# A minibinder against a YafO family toxin

The target was a type II toxin-antitoxin system YafO family toxin from Stutzerimonas.

Target sequence: MPAVVISRSLRAALTDEPAKDLAAEFRDYKSGALSFGGTFGRDKRFSWPSEAVSHELWHVHLEDEAAIPTWDRLTANFHLRNYTQDNYTSDTMLVYGRLWAAYKAPFLLHSILSPNGHAMMEDGTGMRALAYEYCAEVDAYRREMPGGGWILVE

Starting binder sequence: DERRRKLKEYLQRLVDELEEAFEEDGDDDDDDDDFREFFQMLRRSVDNGNPRVLERWYKRLKRILEWKFGIPEAYFDDFERDFFDPPR

A model of the two together, with the target as the first chain:
């Protein structure tokens, strides 16, 4: 089961305990211990810009207040064709990736796009900057090792 | 701890109640793989969830039982009193 690392910027935004909680929930979601439709919904690899694609960034939608009625209806209507993880959408998204190209590599949780996540994803300049920041955090983690003050959840 | 265990046990009963409610609705087929898969996944999340995950599912299941199946809010009062204001 891969470890989950919290980026320095995400840690600063969430503070330590919420960041640890999110990392633990994400680890359990990726391992199959927790299903979608709770904290995490639609989960997709970025298809552009080329910087996000080349670094294999992903975004997973997070339940926020505005999404609750929709996520409730999807769950209550699990027998219908529209019951799919892809329809659990919100405007709050967690950007993440793996620290290196291996199936066992730890995840790095990089940032949250909120409150207008879809609009932020359409901003090519902002997304390129985000991809560069992600790469810088990956490089920093690799140089400093897990003991360098990083939040890591195994 | 004890608080986490109580919420987990109550959630397991709510999942059973929800499953029964769907069966009584007549729209669901017990032989449907989607029905079985959904409740397996839901039970897995309840079994494995930390307190934040369990509270999230409690709130969602309560809302669904209330608005879709008409379960009165009072149905939950005994549990919520015991869970949020336990006896000394």

All structures and effects described here were computed, and none was confirmed by experiment.

## Around target Phe78 and Glu63

Phe22Tyr, in the binder's first helix, appeared to boost predicted binding. Phe22 had rested against target Phe78. Tyrosine kept that contact and added a hydrogen bond to the backbone of target Ala76, probably the source of the gain. This variant became the template, the design on which further changes were made.

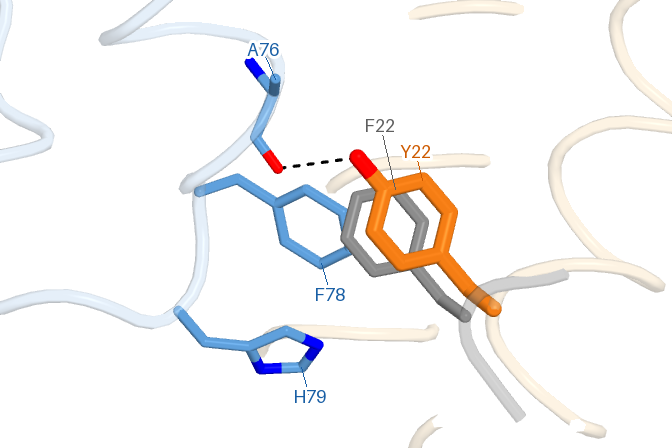
Phe22Tyr near target Ala76, Phe78 and His79, with the old side chain gray, the new one orange and target residues blue. The close-ups each come from a single predicted structure, whose polar contacts are dashed; the text follows the consensus of the predictions, so the two can differ.

The Arg56His variant, in the third helix, looked like a far worse binder in the model and was discarded. Arg56 had lain against target Gly38, Thr39 and Glu63, hydrogen bonding to Thr39 and forming a salt bridge with Glu63. Histidine made only a hydrogen bond to Glu63, and binder Ser45, Arg52 and Trp57 also lost contacts. The ring may have fitted this surface poorly and unsettled its neighbors.

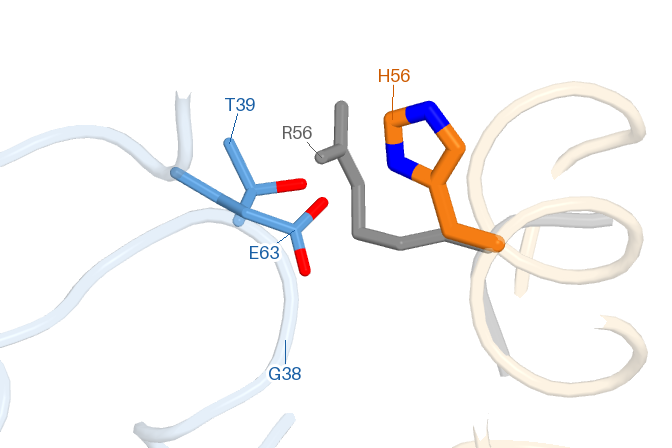
Arg56His beside target Gly38, Thr39 and Glu63.

The variant combining Asp29Asn and Phe38Ile, both in the second helix, behaved as a severely compromised binder in the prediction and was dropped. It could not be placed reliably on the target. Asp29 had made no stable contact, whereas Phe38 had nestled against target Thr75, Phe78 and Tyr83. Losing that ring was the likelier cause, although the changes were not separated.

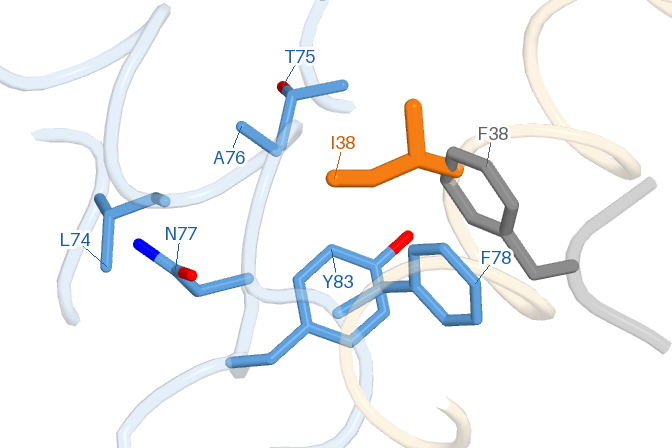
Phe38Ile, overlaid on the template's pose, near target Thr75, Phe78 and Tyr83.

## Along the binder's third helix

Arg56Ile with Trp67Glu brought no predicted gain or loss, and the template stayed. Isoleucine retained only the contact with target Gly38, while Glu67 gave up tryptophan's packing against target Arg73 and Ala76. Binder Arg52 left target Asp21 and hydrogen bonded to Thr39, perhaps compensating. The salt bridge from position 56 was apparently dispensable in this combination.

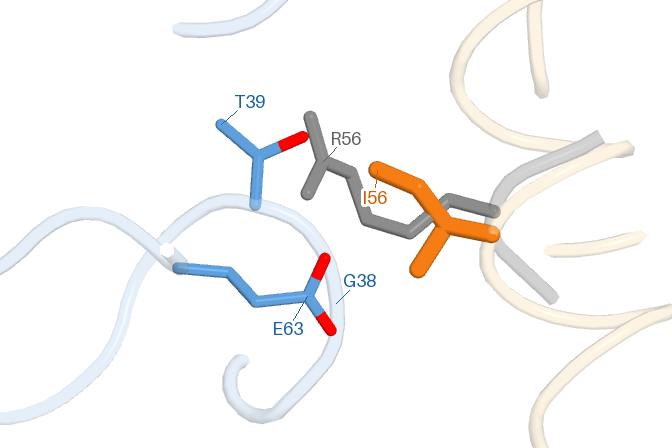
Arg56Ile beside target Gly38, Thr39 and Glu63.

For Asp34Ala with Val53Leu, the modelled interface bound about as well as the template's, and neither change was kept. Position 34, in the second helix, only grazed target Phe78 with either residue. Leucine at 53 kept valine's contact with target Leu34 but exchanged Glu25 for Gly38, while binder Asn48, Arg52 and Arg63 lost some packing. The extra bulk seemed only to redistribute contacts.

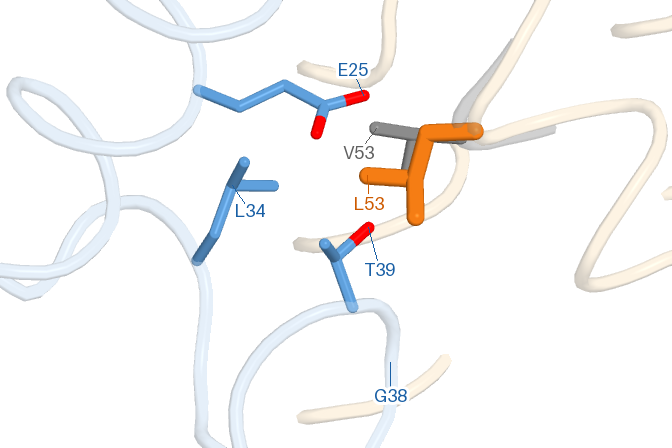
Val53Leu among target Glu25, Leu34, Gly38 and Thr39.

As a result of Arg60Ile, predicted affinity fell sharply, and the change was rejected. Arg60 had bridged target Glu63 and Asp72, hydrogen bonded to the Gly37 backbone, and lain against Trp71, Asp72 and Thr75. With isoleucine, no dependable binding arrangement emerged. A short, uncharged side chain presumably could not replace an arginine that tied these parts of the target together.

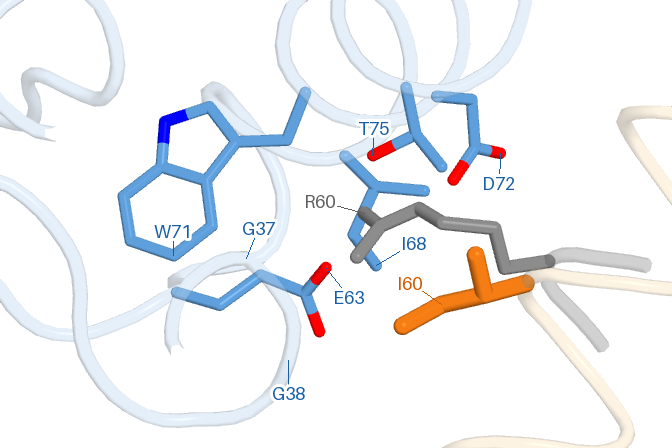
Arg60Ile among target Gly37, Glu63, Trp71, Asp72 and Thr75.

## The acidic patch at target Asp21 and Glu25

Asn50Arg with Pro51Leu appeared to strengthen predicted binding, and both entered the template. Asn50, in the loop before the third helix, had hydrogen bonded to target Glu25. Arginine instead formed a salt bridge with Asp21 and leaned on Ala24, bringing positive charge to an acidic surface. Neither residue at 51 held a contact, but replacing proline could have altered the start of the helix, so the credit could not be assigned.

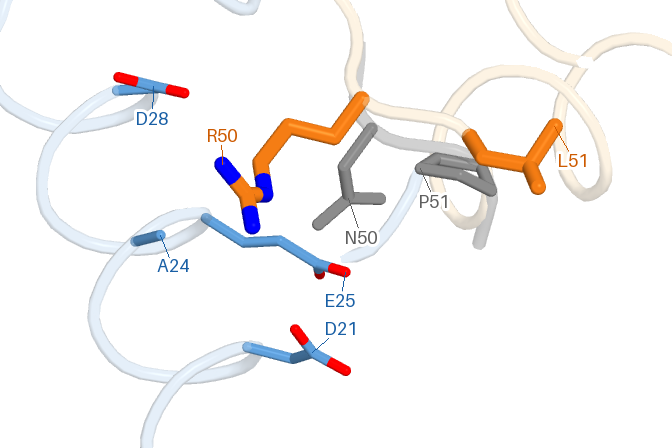
Asn50Arg and Pro51Leu near target Asp21, Ala24, Glu25 and Asp28.

The Arg52Ser variant looked neither better nor worse than the template in the model and was not adopted. Arginine's packing and salt bridge with target Asp21 gave way to a hydrogen bond from serine to Glu25. With binder Arg50 also able to pair with Asp21, a second arginine may have been redundant.

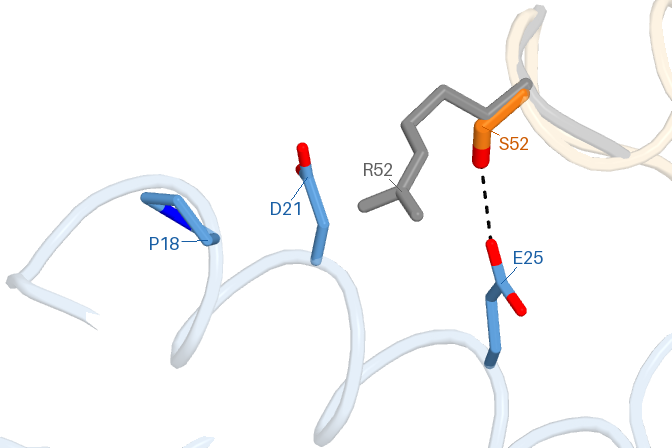
Arg52Ser near target Pro18, Asp21 and Glu25.

## Where the second and third helices met the target

The variant carrying Phe38Asp and Arg60Asn behaved as a much poorer binder in the prediction and was set aside. Its position on the target was uncertain. It lacked both the ring that had met target Thr75, Phe78 and Tyr83 and the charge that had paired with Glu63 and Asp72. Either loss might have sufficed.

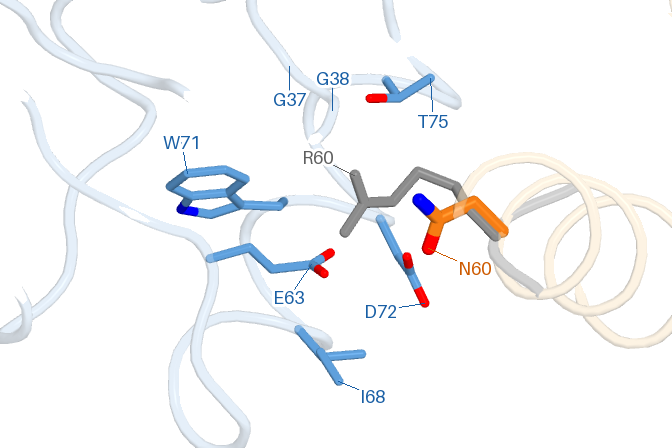
Arg60Asn, overlaid on the template's pose, near target Gly37, Glu63 and Asp72.

Phe38Tyr was a change to drop, with far weaker predicted binding. Tyrosine still touched target Phe78 and Tyr83 but lost Thr75, and binder Arg44 lost a hydrogen bond to the target's Gly32 backbone. The added hydroxyl, which had found a partner at position 22, found none here and may have crowded a snug site.

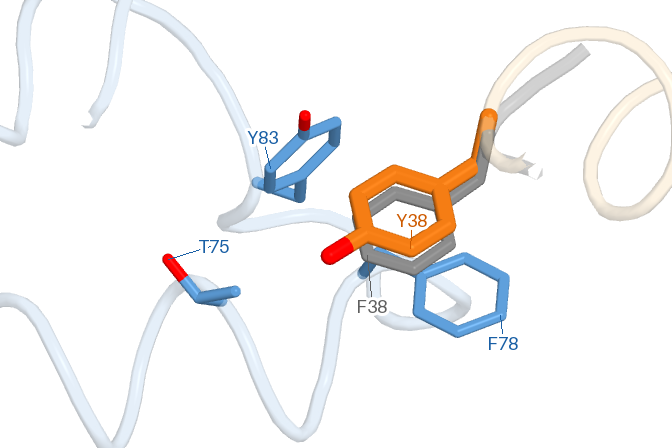
Phe38Tyr against target Thr75, Phe78 and Tyr83.

For Phe35Glu with Arg56Phe, the modelled interface bound far worse, and the template was retained. No trustworthy complex was obtained. Phe35, in the second helix, had touched target Phe78, and Arg56 had engaged Gly38, Thr39 and Glu63. An acid beside the aromatic patch, a bulky ring at 56, or both could have been responsible.

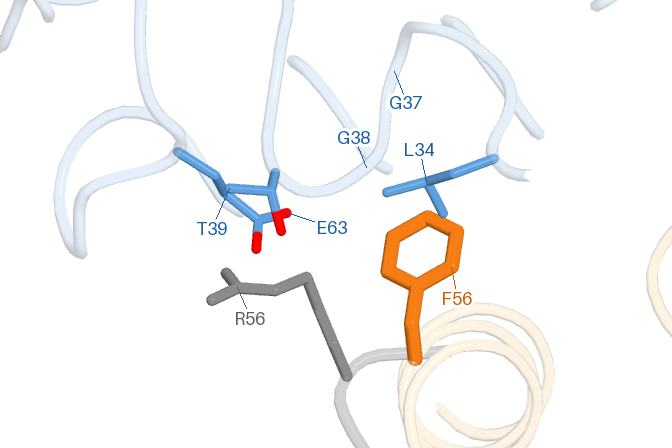
Arg56Phe near target Leu34, Gly38, Thr39 and Glu63.

With Phe35Arg and Ser45Glu, both in the second helix, predicted affinity increased, and the pair joined the template. Arg35 still lay against target Phe78, so that contact did not require a ring. Glu45 kept serine's hydrogen bond to the target's Ser35 backbone, lost the one to its side chain, and gained packing against Leu34. Binder Arg56 also acquired a salt bridge with target Glu25. These additions may explain the gain, but neither change was tested alone.

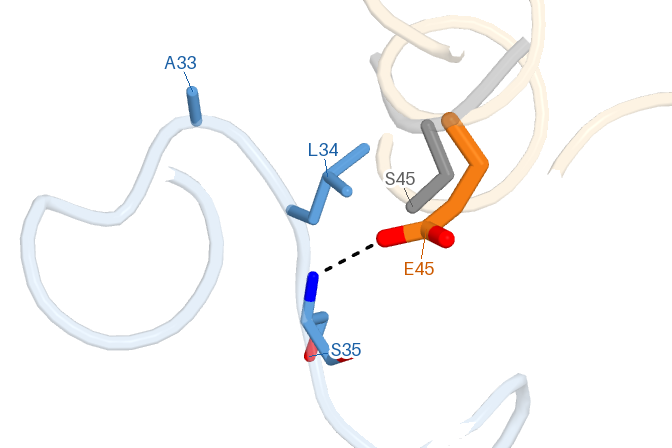
Ser45Glu beside target Ala33, Leu34 and Ser35.

## The rim at target His79 and the third helix

Asp34Ile appeared neutral for predicted binding and was not carried forward. Aspartate had only brushed target Phe78 and His79, whereas isoleucine packed against both. Added hydrophobic contact at this edge seemed to count for little.

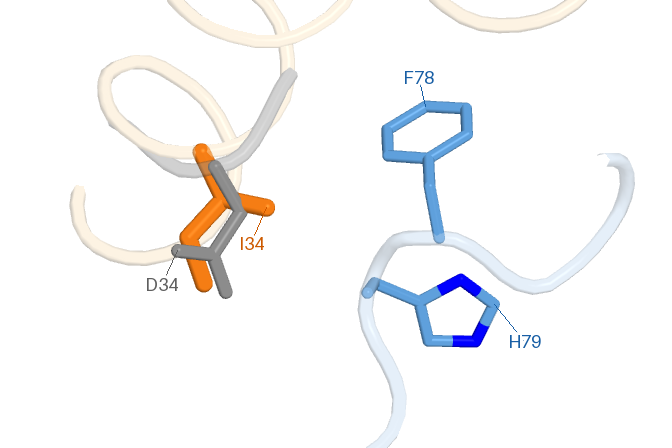
Asp34Ile beside target Phe78 and His79.

The variant with Asp31Gln and Trp57Asp looked like a far weaker binder in the model and was abandoned. It had no well-defined placement on the target. Asp31, in the second helix, had scarcely reached target His79, while Trp57 had covered Gly37, Gly38 and Thr75. Glycines leave backbone exposed for a broad ring to lie on, so losing tryptophan was the more plausible cause, though it was not isolated.

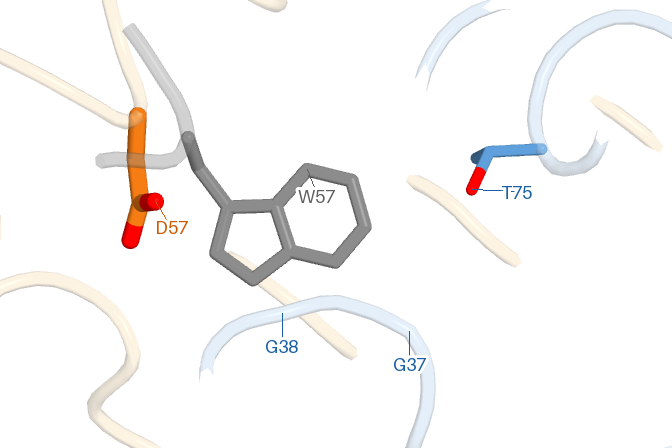
Trp57Asp near target Gly37, Gly38 and Thr75.

The variant pairing Phe39Val with Arg56Met behaved as a badly compromised binder in the prediction and was not kept. The model could not dock it with confidence. Phe39, in the second helix, had met target Phe78, which the smaller valine might not reach. Methionine could not reproduce arginine's salt bridges with target Glu25 and Glu63. The share owed to each change remained unknown.

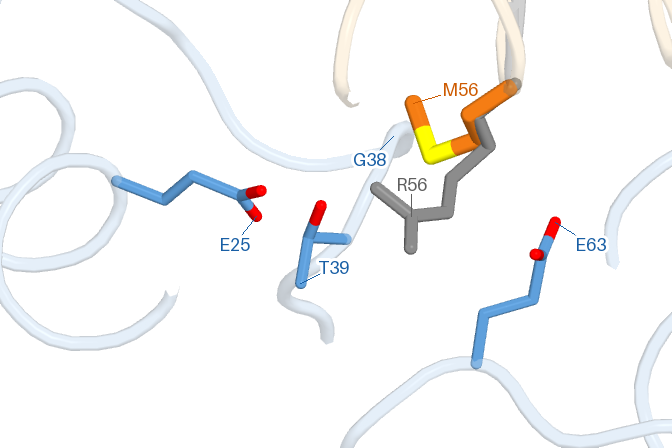
Arg56Met, overlaid on the template's pose, near target Glu25, Gly38, Thr39 and Glu63.

Asp31Glu with Asp34Ala gave neither a predicted gain nor a loss, leaving the template in place. Position 31 still only skimmed target His79, while Ala34 settled against it. Both positions appeared peripheral.

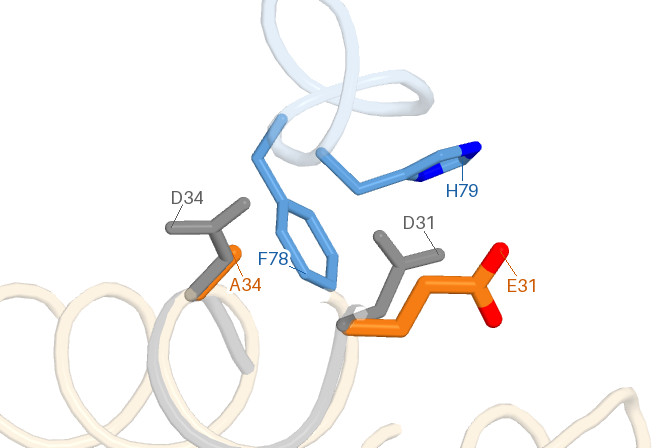
Asp31Glu and Asp34Ala near target Phe78 and His79.

For Asp34Ala with Arg52Ser, the modelled interface bound much as before, and the template stood. Alanine, like aspartate, made only glancing contact with target Phe78 and His79. At 52, a salt bridge with target Glu25 became a hydrogen bond to the same residue, again suggesting that this charge was optional.

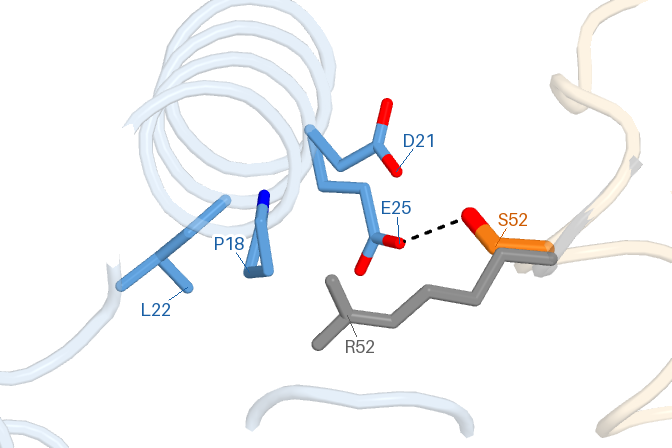
Arg52Ser near target Pro18, Asp21, Leu22 and Glu25.

## What the predictions favored

The best design carried Phe22Tyr, Phe35Arg, Ser45Glu, Asn50Arg and Pro51Leu. Its interface was modelled with confidence, and it was predicted to bind far better than the starting design.

Final binder sequence: DERRRKLKEYLQRLVDELEEAYEEDGDDDDDDDDRREFFQMLRREVDNGRLRVLERWYKRLKRILEWKFGIPEAYFDDFERDFFDPPR

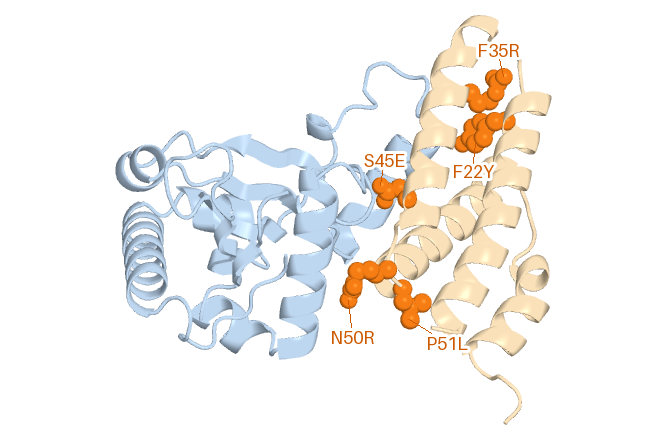
The final complex, with the target pale blue, the binder pale orange and side chains that differ from the start as orange spheres.

Single changes gave the clearest guidance. The predictions favored arginine at binder position 60, between target Glu63 and Asp72, and phenylalanine at 38, against Thr75, Phe78 and Tyr83. At 22, they preferred a tyrosine able to reach the target's Ala76 backbone.

Paired changes, less decisively, supported keeping binder Trp57 over the target's glycines and Phe39 against Phe78. They also favored Arg35 with Glu45, and Arg50, facing target Asp21, with Leu51. Arginine remained the safest choice at 56, although isoleucine was tolerated in one combination. Binder positions 31, 34, 52, 53 and 67 accepted some substitutions without benefit.

The predictions argued against histidine at 56, against even an added hydroxyl at 38, and against trading the long, positive side chain at 60 or the large rings at 38 and 57 for smaller residues.